Biochemist: The target is a HEAT domain containing protein from Desulfovibrionales, possibly just one domain of it.

Its sequence: MSRKVKKDILRLLEQSDSQEVEKVLRPFPPEKVLPGLFAGLLSTKEKVKWNAVVGFGAVVDSLAAESLEKARIVMRRFMWMLNDESGGIGWGVPESMGEIMAVNPHLATEYHQILISYLREEENEKDNFLEYAPLRRGAFWGIARLAQGNELLAKKAWPKVKKTFREELDPYILAYSLLYAKEIGLHIPRKFPFPLGFKVHIFWNRQFWDISFGELIDFKL

The starting minibinder, 67 residues long: MRREELAKRVDPELVERLRLQMGEEKFQAFLDFFDEKGVILEDFGDDPFEVFADLVENYMDYLMARR

Predicted starting complex, target first:
């Protein structure tokens, strides 16, 4: 029975347009949706993975309205999944944390510092830095998403994010740093590590974009 | 669990992605866990992705329960 519900959720993630995921998932009891969302994060199908991220926002928000402690348990599971000593697998987790905090202000207040700690290694900080680049890309996406939902909390990430404009070699981390800067209203540098014509494939505002750095600088998606 | 058995039932790209992230030692522990439990992959169904996701969920539940 639980395996049938998980399969139904995965099917919904594959079939739904990203703009409809929240609407499609909210009628379900939140706790019954979670296993399908965790599974969806593992998908090689980018639509399924990102629809799972979107689903976490709506579903954990609904869960928090029923029981804030149950929502905290999900957040603590995410933190544990990103801890290398646990042996856990954190695919799509930093993105999901960012989506949840963009939707739910209480969880944003409680957990934004954890998400910020994933972005960059700093002296005299607890070492939460995500050394594995695919997870770190997710943390930068998550901070950009948090900026849409809670600009003041997201601004606390600026000391770490601003350094990417000088020296970042990962085009996706740089792209997500540009999205972040546009959301919080900061000046975007005219010159940075990649040519303005360089294109990335990103998920933002519930759709997929093939877009150049020049377009990211000039337009608000 | 033998790596060859896993490769027959699960998407090889997902398996390699998991190994690269966990590192060899932790990936072997993942395989050893399922040997110790006597897991039969045929019981997980036919969809290679769903089998992978179920294995990951079972291992994660195990790791969390023992802390």
């Amino acid at each position: 029975m639980s395996r049938k519900v998980k399969k139904d959720i995965l099917r919904l993630l594959e079939q739904s347009d990203s703009q409809e995921v929240e609407k499609v998932l909210r009628p379900f009891p939140p706790e019954k949706v979670l296993p399908g969302l965790f599974a969806g994060l593992l998908s090689t199908k980018e639509k399924v993975k990102w629809n799972a991220v979107v689903g976490f926002g709506a579903v954990v928000d609904s869960l928090a309205a029923e029981s804030l402690e149950k929502a905290r348990i999900v957040m603590r599971r995410f933190m544990w999944m990103l801890n290398d000593e646990s042996g856990g697998i954190g695919w799509g987790v930093p993105e999901s944390m960012g989506e949840i905090m963009a939707v739910n202000p209480h969880l944003a207040t409680e957990y934004h510092q954890i998400l910020i700690s994933y972005l960059r290694e700093e002296e005299n900080e607890k070492d939460n830095f995500l050394e594995y680049a695919p997870l770190r890309r997710g943390a930068f996406w998550g901070i950009a998403r948090l900026a849409q939902g809670n600009e003041l909390l997201a601004k606390k990430a600026w000391p770490k994010v601003k350094k990417t404009f000088r020296e970042e070699l990962d085009p996706y981390i740089l792209a997500y740093s540009l999205l972040y800067a546009k959301e919080i209203g900061l000046h975007i540098p005219r010159k940075f590590p990649f040519p303005l014509g360089f294109k990335v494939h990103i998920f933002w505002n519930r759709q997929f974009w093939d877009i150049s750095f020049g377009e990211l600088i000039d337009f608000k998606l | 669990m033998r790596r060859e058995e896993l490769a027959k039932r699960v998407d090889p790209e997902l398996v390699e992605r998991l190994r690269l992230q966990m590192g060899e030692e932790k990936f072997q522990a993942f395989l050893d866990f399922f040997d110790e439990k006597g897991v039969i992959l045929e019981d997980f169904g036919d969809d290679p992705f769903e089998v992978f996701a179920d294995l990951v969920e079972n291992y994660m539940d195990y790791l969390m329960a023992r802390r």

What is the site like?

Structural biologist: The target's helices supply basic R3, K6, K7 and R77, and nonpolar L10, A39, L42, W80 and M81. Its loops add S43, T44, Y132 and a glycine-rich stretch from D84 to W91. All structures and outcomes here come from computation, with no assay behind them.

Biochemist: Call the best design so far the baseline. How does the binder replacement M64Q compare with it?

Structural biologist: It probably outperforms the baseline, and takes its place. In helix 4, methionine lies against target R77 and W80. Glutamine still touches W80 and adds a hydrogen bond to R77, so its amide plausibly suits this partly charged spot better.

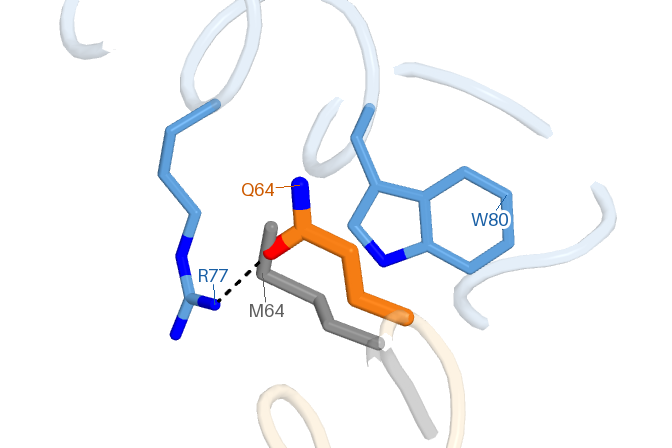
M64Q beside target R77 and W80, with the old side chain gray, the new one orange and target residues blue. Only one of the repeated predictions is pictured each time, with dashes for its possible hydrogen bonds; the description keeps to bonds found in a majority of the models.

Biochemist: Your verdict on K37N+L41A+E50D+Q64R: help, hindrance or neither?

Structural biologist: A large predicted hindrance, with no reliable placement of the binder. Binder K37 and L41 have no steady target contacts to lose. Shortening E50 may strain its salt bridge to target K7, and R64 may repel target R77, but the effects can't be separated.

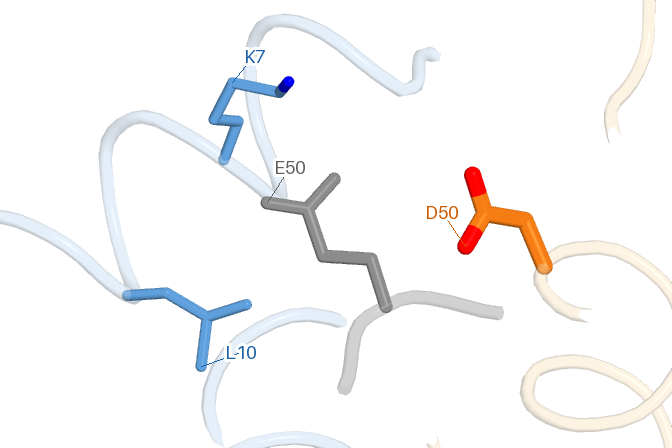
E50D laid onto the baseline's pose, with target K7 and L10.

Biochemist: Give me a call on F49E+M60L: keep, cut or indifferent?

Structural biologist: Cut; predicted binding worsens sharply. In helix 4, F49 nestles among target L10, A39, L42 and S43. Glutamate hydrogen-bonds to S43 and T44 but abandons the nonpolar contacts, and two salt bridges elsewhere disappear. L60 trades target I89 for W80 and M81. I suspect the lost ring, though neither replacement appears alone.

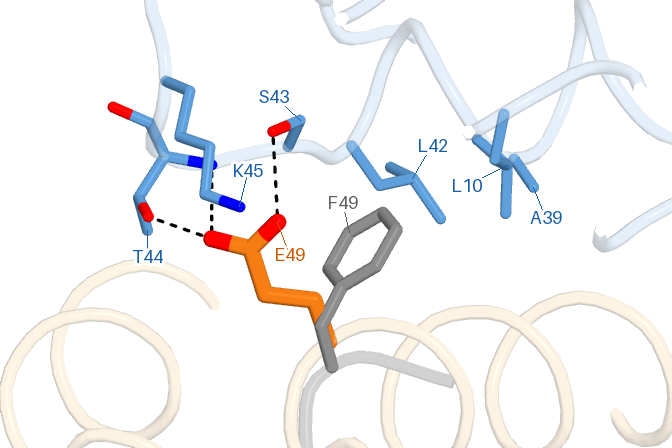
F49E with target L10, A39, L42, S43, T44 and K45.

Biochemist: Quick check on R66Q: gain, loss or wash?

Structural biologist: A predicted wash, so the baseline stays. Neither side chain engages the target steadily from this end of helix 4.

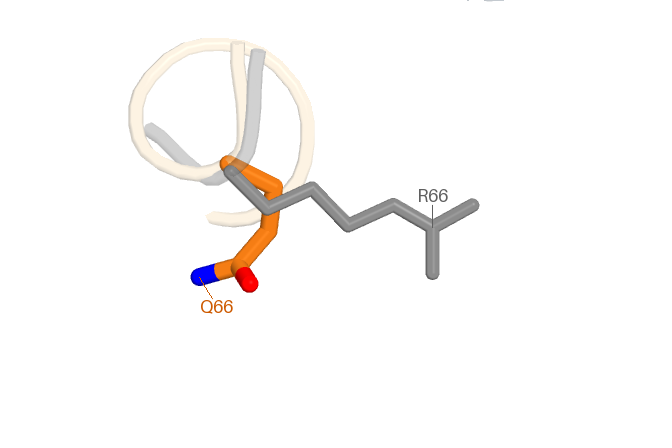
R66Q, with no target residue close enough to draw.

Biochemist: Does the L18F+Q21S+F49D+Q64R variant lose affinity?

Structural biologist: Yes, predicted affinity falls steeply, and the pose is uncertain. In the baseline's helix 2, L18 touches target I89, while Q21 hydrogen-bonds to target W91 and the G88 backbone. Phenylalanine may crowd that loop and serine fall short of it. F49D also brings charge to a nonpolar patch, and Q64R may oppose target R77.

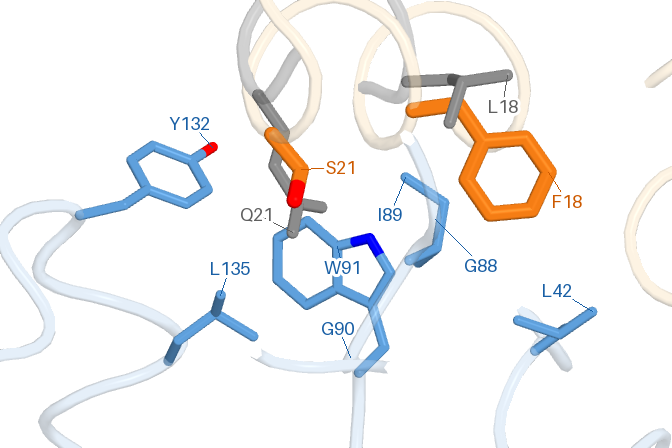
Q21S and L18F with target L42, G88, I89, W91 and Y132.

Biochemist: How does V15L+R19K+F34L+D47E compare with the baseline?

Structural biologist: It probably does better, and all four replacements carry forward. Binder loop residue D47 has no steady partner, whereas the longer glutamate forms a salt bridge with target K7. The other three make no lasting target contact, although binder D11, E13 and R17 now meet target T44. Binder E50 loses its own bridge to K7, so E47 is only a candidate explanation.

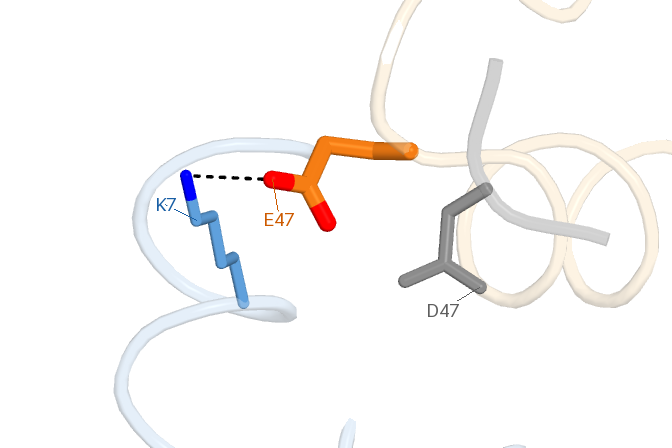
D47E with target K7.

Biochemist: Is L18F+E47L+E50N+L63T a help, a hindrance or neither?

Structural biologist: A major hindrance in the prediction, leaving no trustworthy pose. It removes both acids beside target K7, which plausibly spoils the charge match. Binder L18, against target I89 and W91, also grows bulkier, while L63 has only glancing contacts to lose.

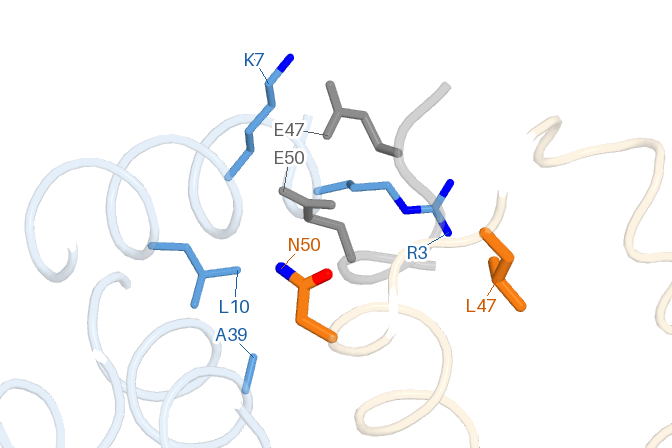
E50N and E47L laid onto the baseline's pose, with target R3, K7, L10 and A39.

Biochemist: Keep, cut or indifferent on R3E+I40T?

Structural biologist: Keep; predicted binding improves, making this the baseline. Binder position 3 is in helix 1 and position 40 in a loop. Neither contacts the target steadily before or after, so the contacts don't explain the gain.

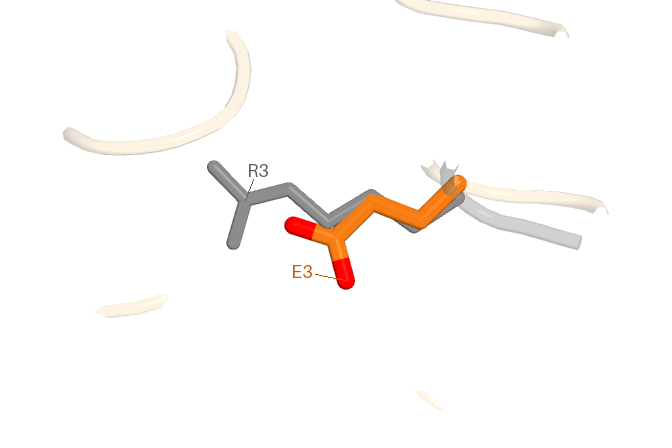
Binder R3E, with no target residue near enough to show.

Biochemist: Q64R alone: gain, loss or wash?

Structural biologist: A predicted loss. Arginine still rests on target W80, but puts positive charge beside target R77, where glutamine offers a hydrogen bond. Binder D61 also loses its salt bridge to R77. Repulsion is the likely reason.

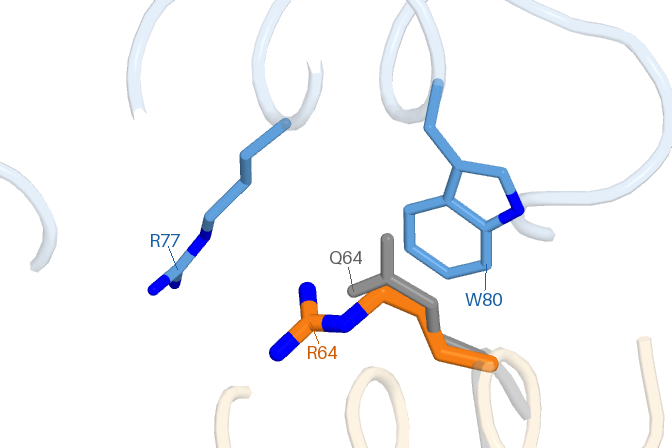
Q64R with target R77 and W80.

Biochemist: What happens to affinity with D11K+K26N+E47V+D61R?

Structural biologist: It is predicted to drop greatly, with no dependable pose. All four original residues make polar links: D11 to target T44, K26 to the target's D84 and S86 backbone, E47 to target K7, and D61 to target R77. Losing any could matter, and R61 would presumably face a like charge.

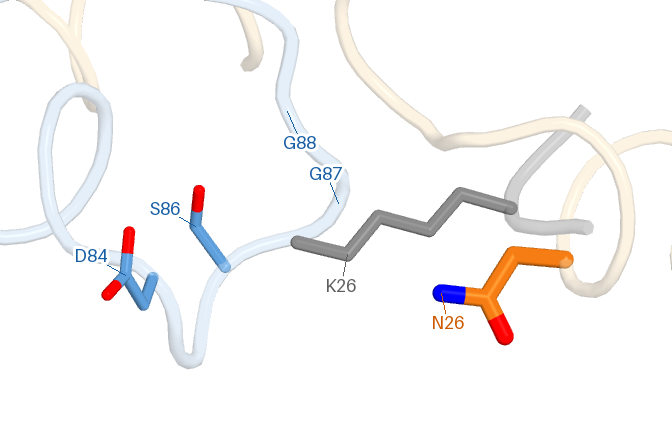
K26N laid onto the baseline's pose, with target D84, S86, G87 and G88.

Biochemist: Evaluate V56I+D61G against the baseline.

Structural biologist: It probably underperforms. In helix 4, I56 retains valine's contacts with target L42 and I89. G61 gives up the salt bridge to target R77, and binder Q64 loses its hydrogen bond there too. That points toward D61G, which may also loosen the helix, without clearing V56I.

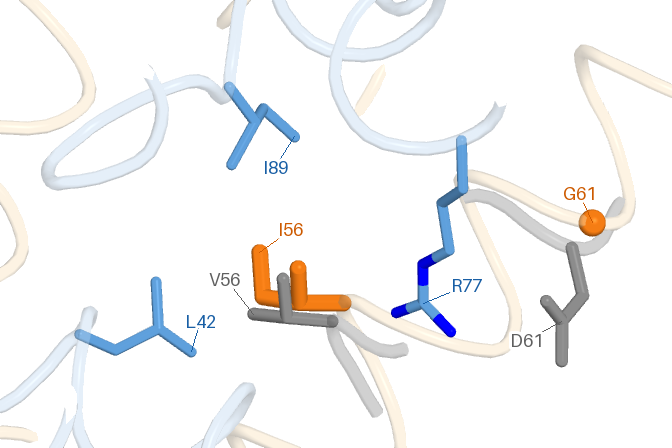
V56I and D61G with target L42, R77 and I89.

Biochemist: Your verdict on K26E+E47Q+Y59M+R67K?

Structural biologist: A severe hindrance, as modelled. In helix 3, K26 donates hydrogen bonds to the target backbone at D84 and S86, which glutamate cannot do. Q47 touches target K7 without a salt bridge, and K67 loses arginine's bridge to target E85. Position 59 only grazes target G87 either way.

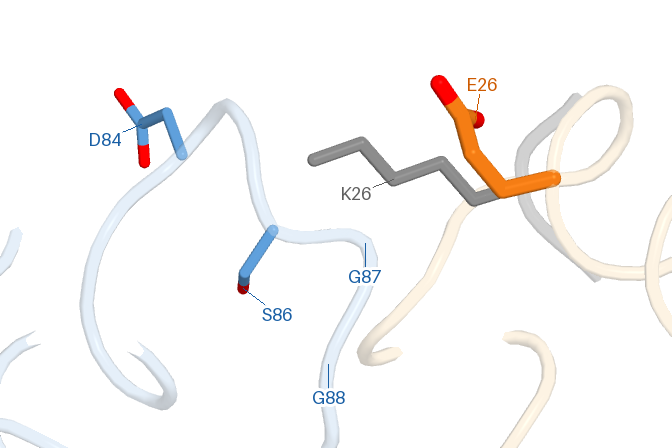
K26E with target D84, S86, G87 and G88.

Biochemist: Your call on D11A+A53P?

Structural biologist: Cut; computed binding is far worse, and the binder's placement is unclear. A53 sits within helix 4 against target A39, where proline could distort the main binding helix. D11A also removes the group that hydrogen-bonds to target T44.

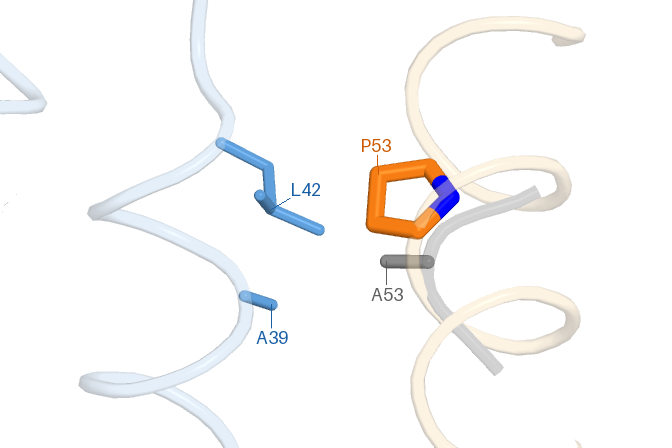
A53P with target A39 and L42.

Biochemist: Gain, loss or wash for D11E+K26R+E57K+L63Y?

Structural biologist: A large predicted loss. E57K exchanges a salt bridge with target K6 for a like charge near target R77. R26 holds the target backbone at D84 but no longer at S86. Either could contribute. Meanwhile, E11 still bonds to target T44, and Y63 shifts from target W80 to S86 and G87.

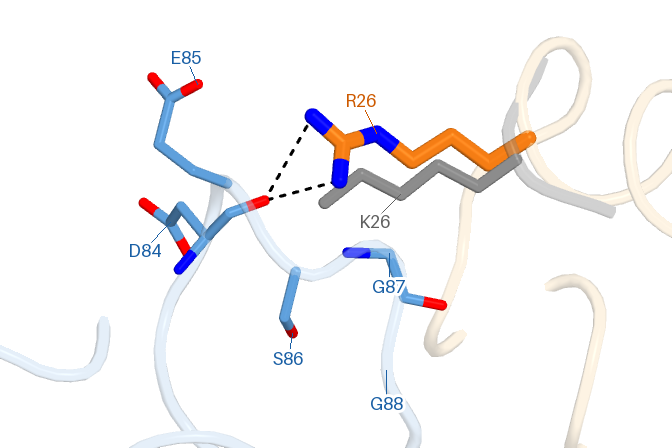
K26R with the target loop from D84 to G88.

Biochemist: Does K26N+V51E change affinity?

Structural biologist: Yes, much of the predicted affinity is lost, even though E51 in helix 4 turns a simple contact with target R3 into a salt bridge. N26 still touches target G87 but loses both backbone hydrogen bonds, perhaps because it is short and uncharged.

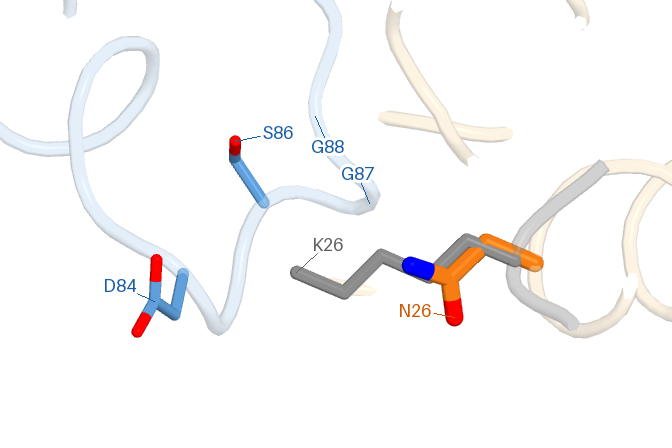
K26N with target D84, S86, G87 and G88.

Biochemist: How does K26Q alone compare?

Structural biologist: It probably falls below the baseline. Glutamine likewise stays against target G87 without either hydrogen bond, and binder Q21 loses packing with target G88 and I89. This isolates position 26, and suggests that lysine's charged tip suits the loop's backbone carbonyls better than a neutral amide.

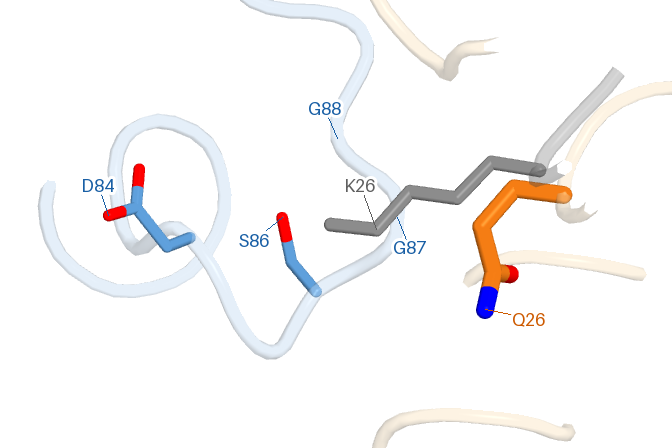
K26Q with target D84, S86, G87 and G88.

Biochemist: Does A7E+R66Q help or hinder?

Structural biologist: Neither, really, by the prediction, so it isn't carried forward. These positions in helices 1 and 4 lack steady target contacts in both designs.

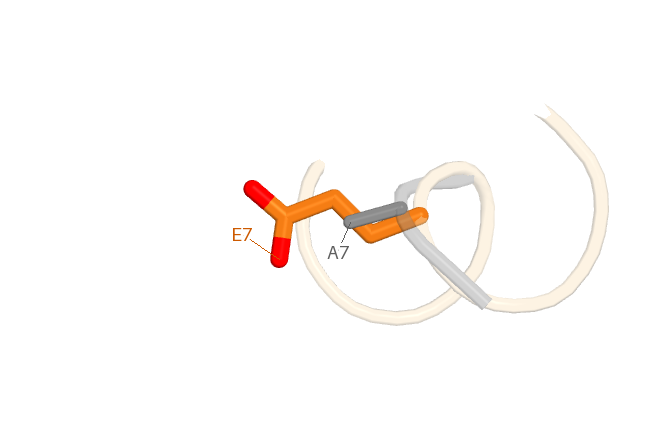
A7E, with no target residue close enough to draw.

Biochemist: Keep, cut or indifferent on E13R+E47N?

Structural biologist: Cut; expected binding worsens. N47 hydrogen-bonds to target K7 in place of the salt bridge, while R13 in helix 2 only brushes target T44, where glutamate rests against it. Both contacts look weaker, and either may be responsible.

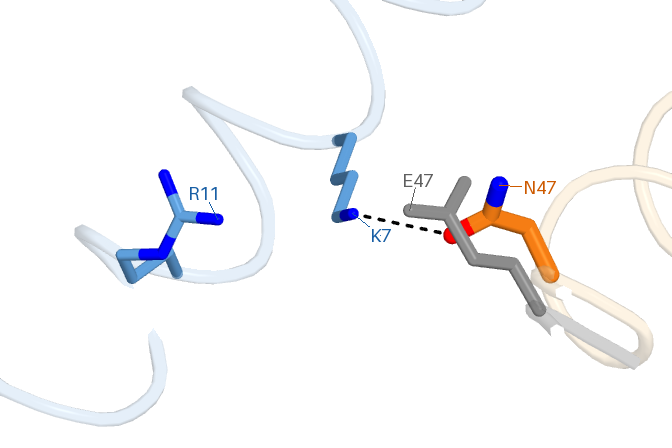
E47N with target K7 and R11.

Biochemist: Which design comes out best overall?

Structural biologist: The one carrying R3E+V15L+R19K+F34L+I40T+D47E+M64Q. It is predicted to bind far better than the start, with a confidently modelled interface.

Its sequence: MREEELAKRVDPELLERLKLQMGEEKFQAFLDFLDEKGVTLEDFGDEPFEVFADLVENYMDYLQARR

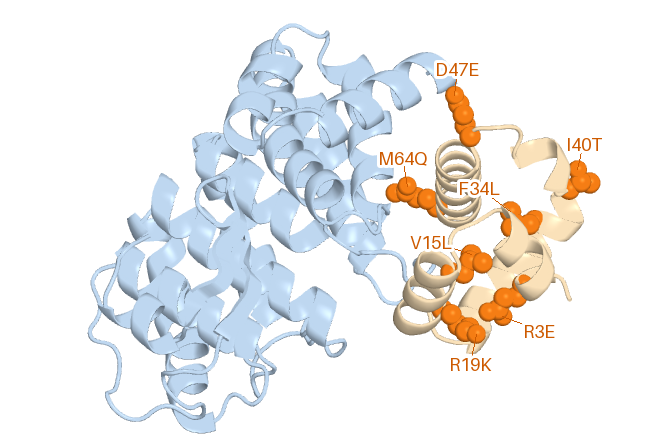
The final complex, with the target pale blue, the binder pale orange and side chains that differ from the start as orange spheres.

Biochemist: So what does this target want from a binder?

Structural biologist: The predictions favor a nonpolar face on helix 4, with F49, A53, V56 and M60 covering target L10, A39, L42, W80, M81 and I89. Around it, they favor acids facing the target's basic residues: E47 for K7, D54 for R3 and K6, E57 for K6, and D61 for R77. Binder Q21 and K26 supply hydrogen bonds to the backbone of the target's glycine-rich loop.

The clearest preferences, from single replacements, are lysine at 26 and neutral, polar glutamine at 64; the rest are inferred from contacts and combined replacements. The predictions argue against positive charge near target R77, an acid at binder position 49, removing the acids at 47 or 61, and proline or glycine within helix 4.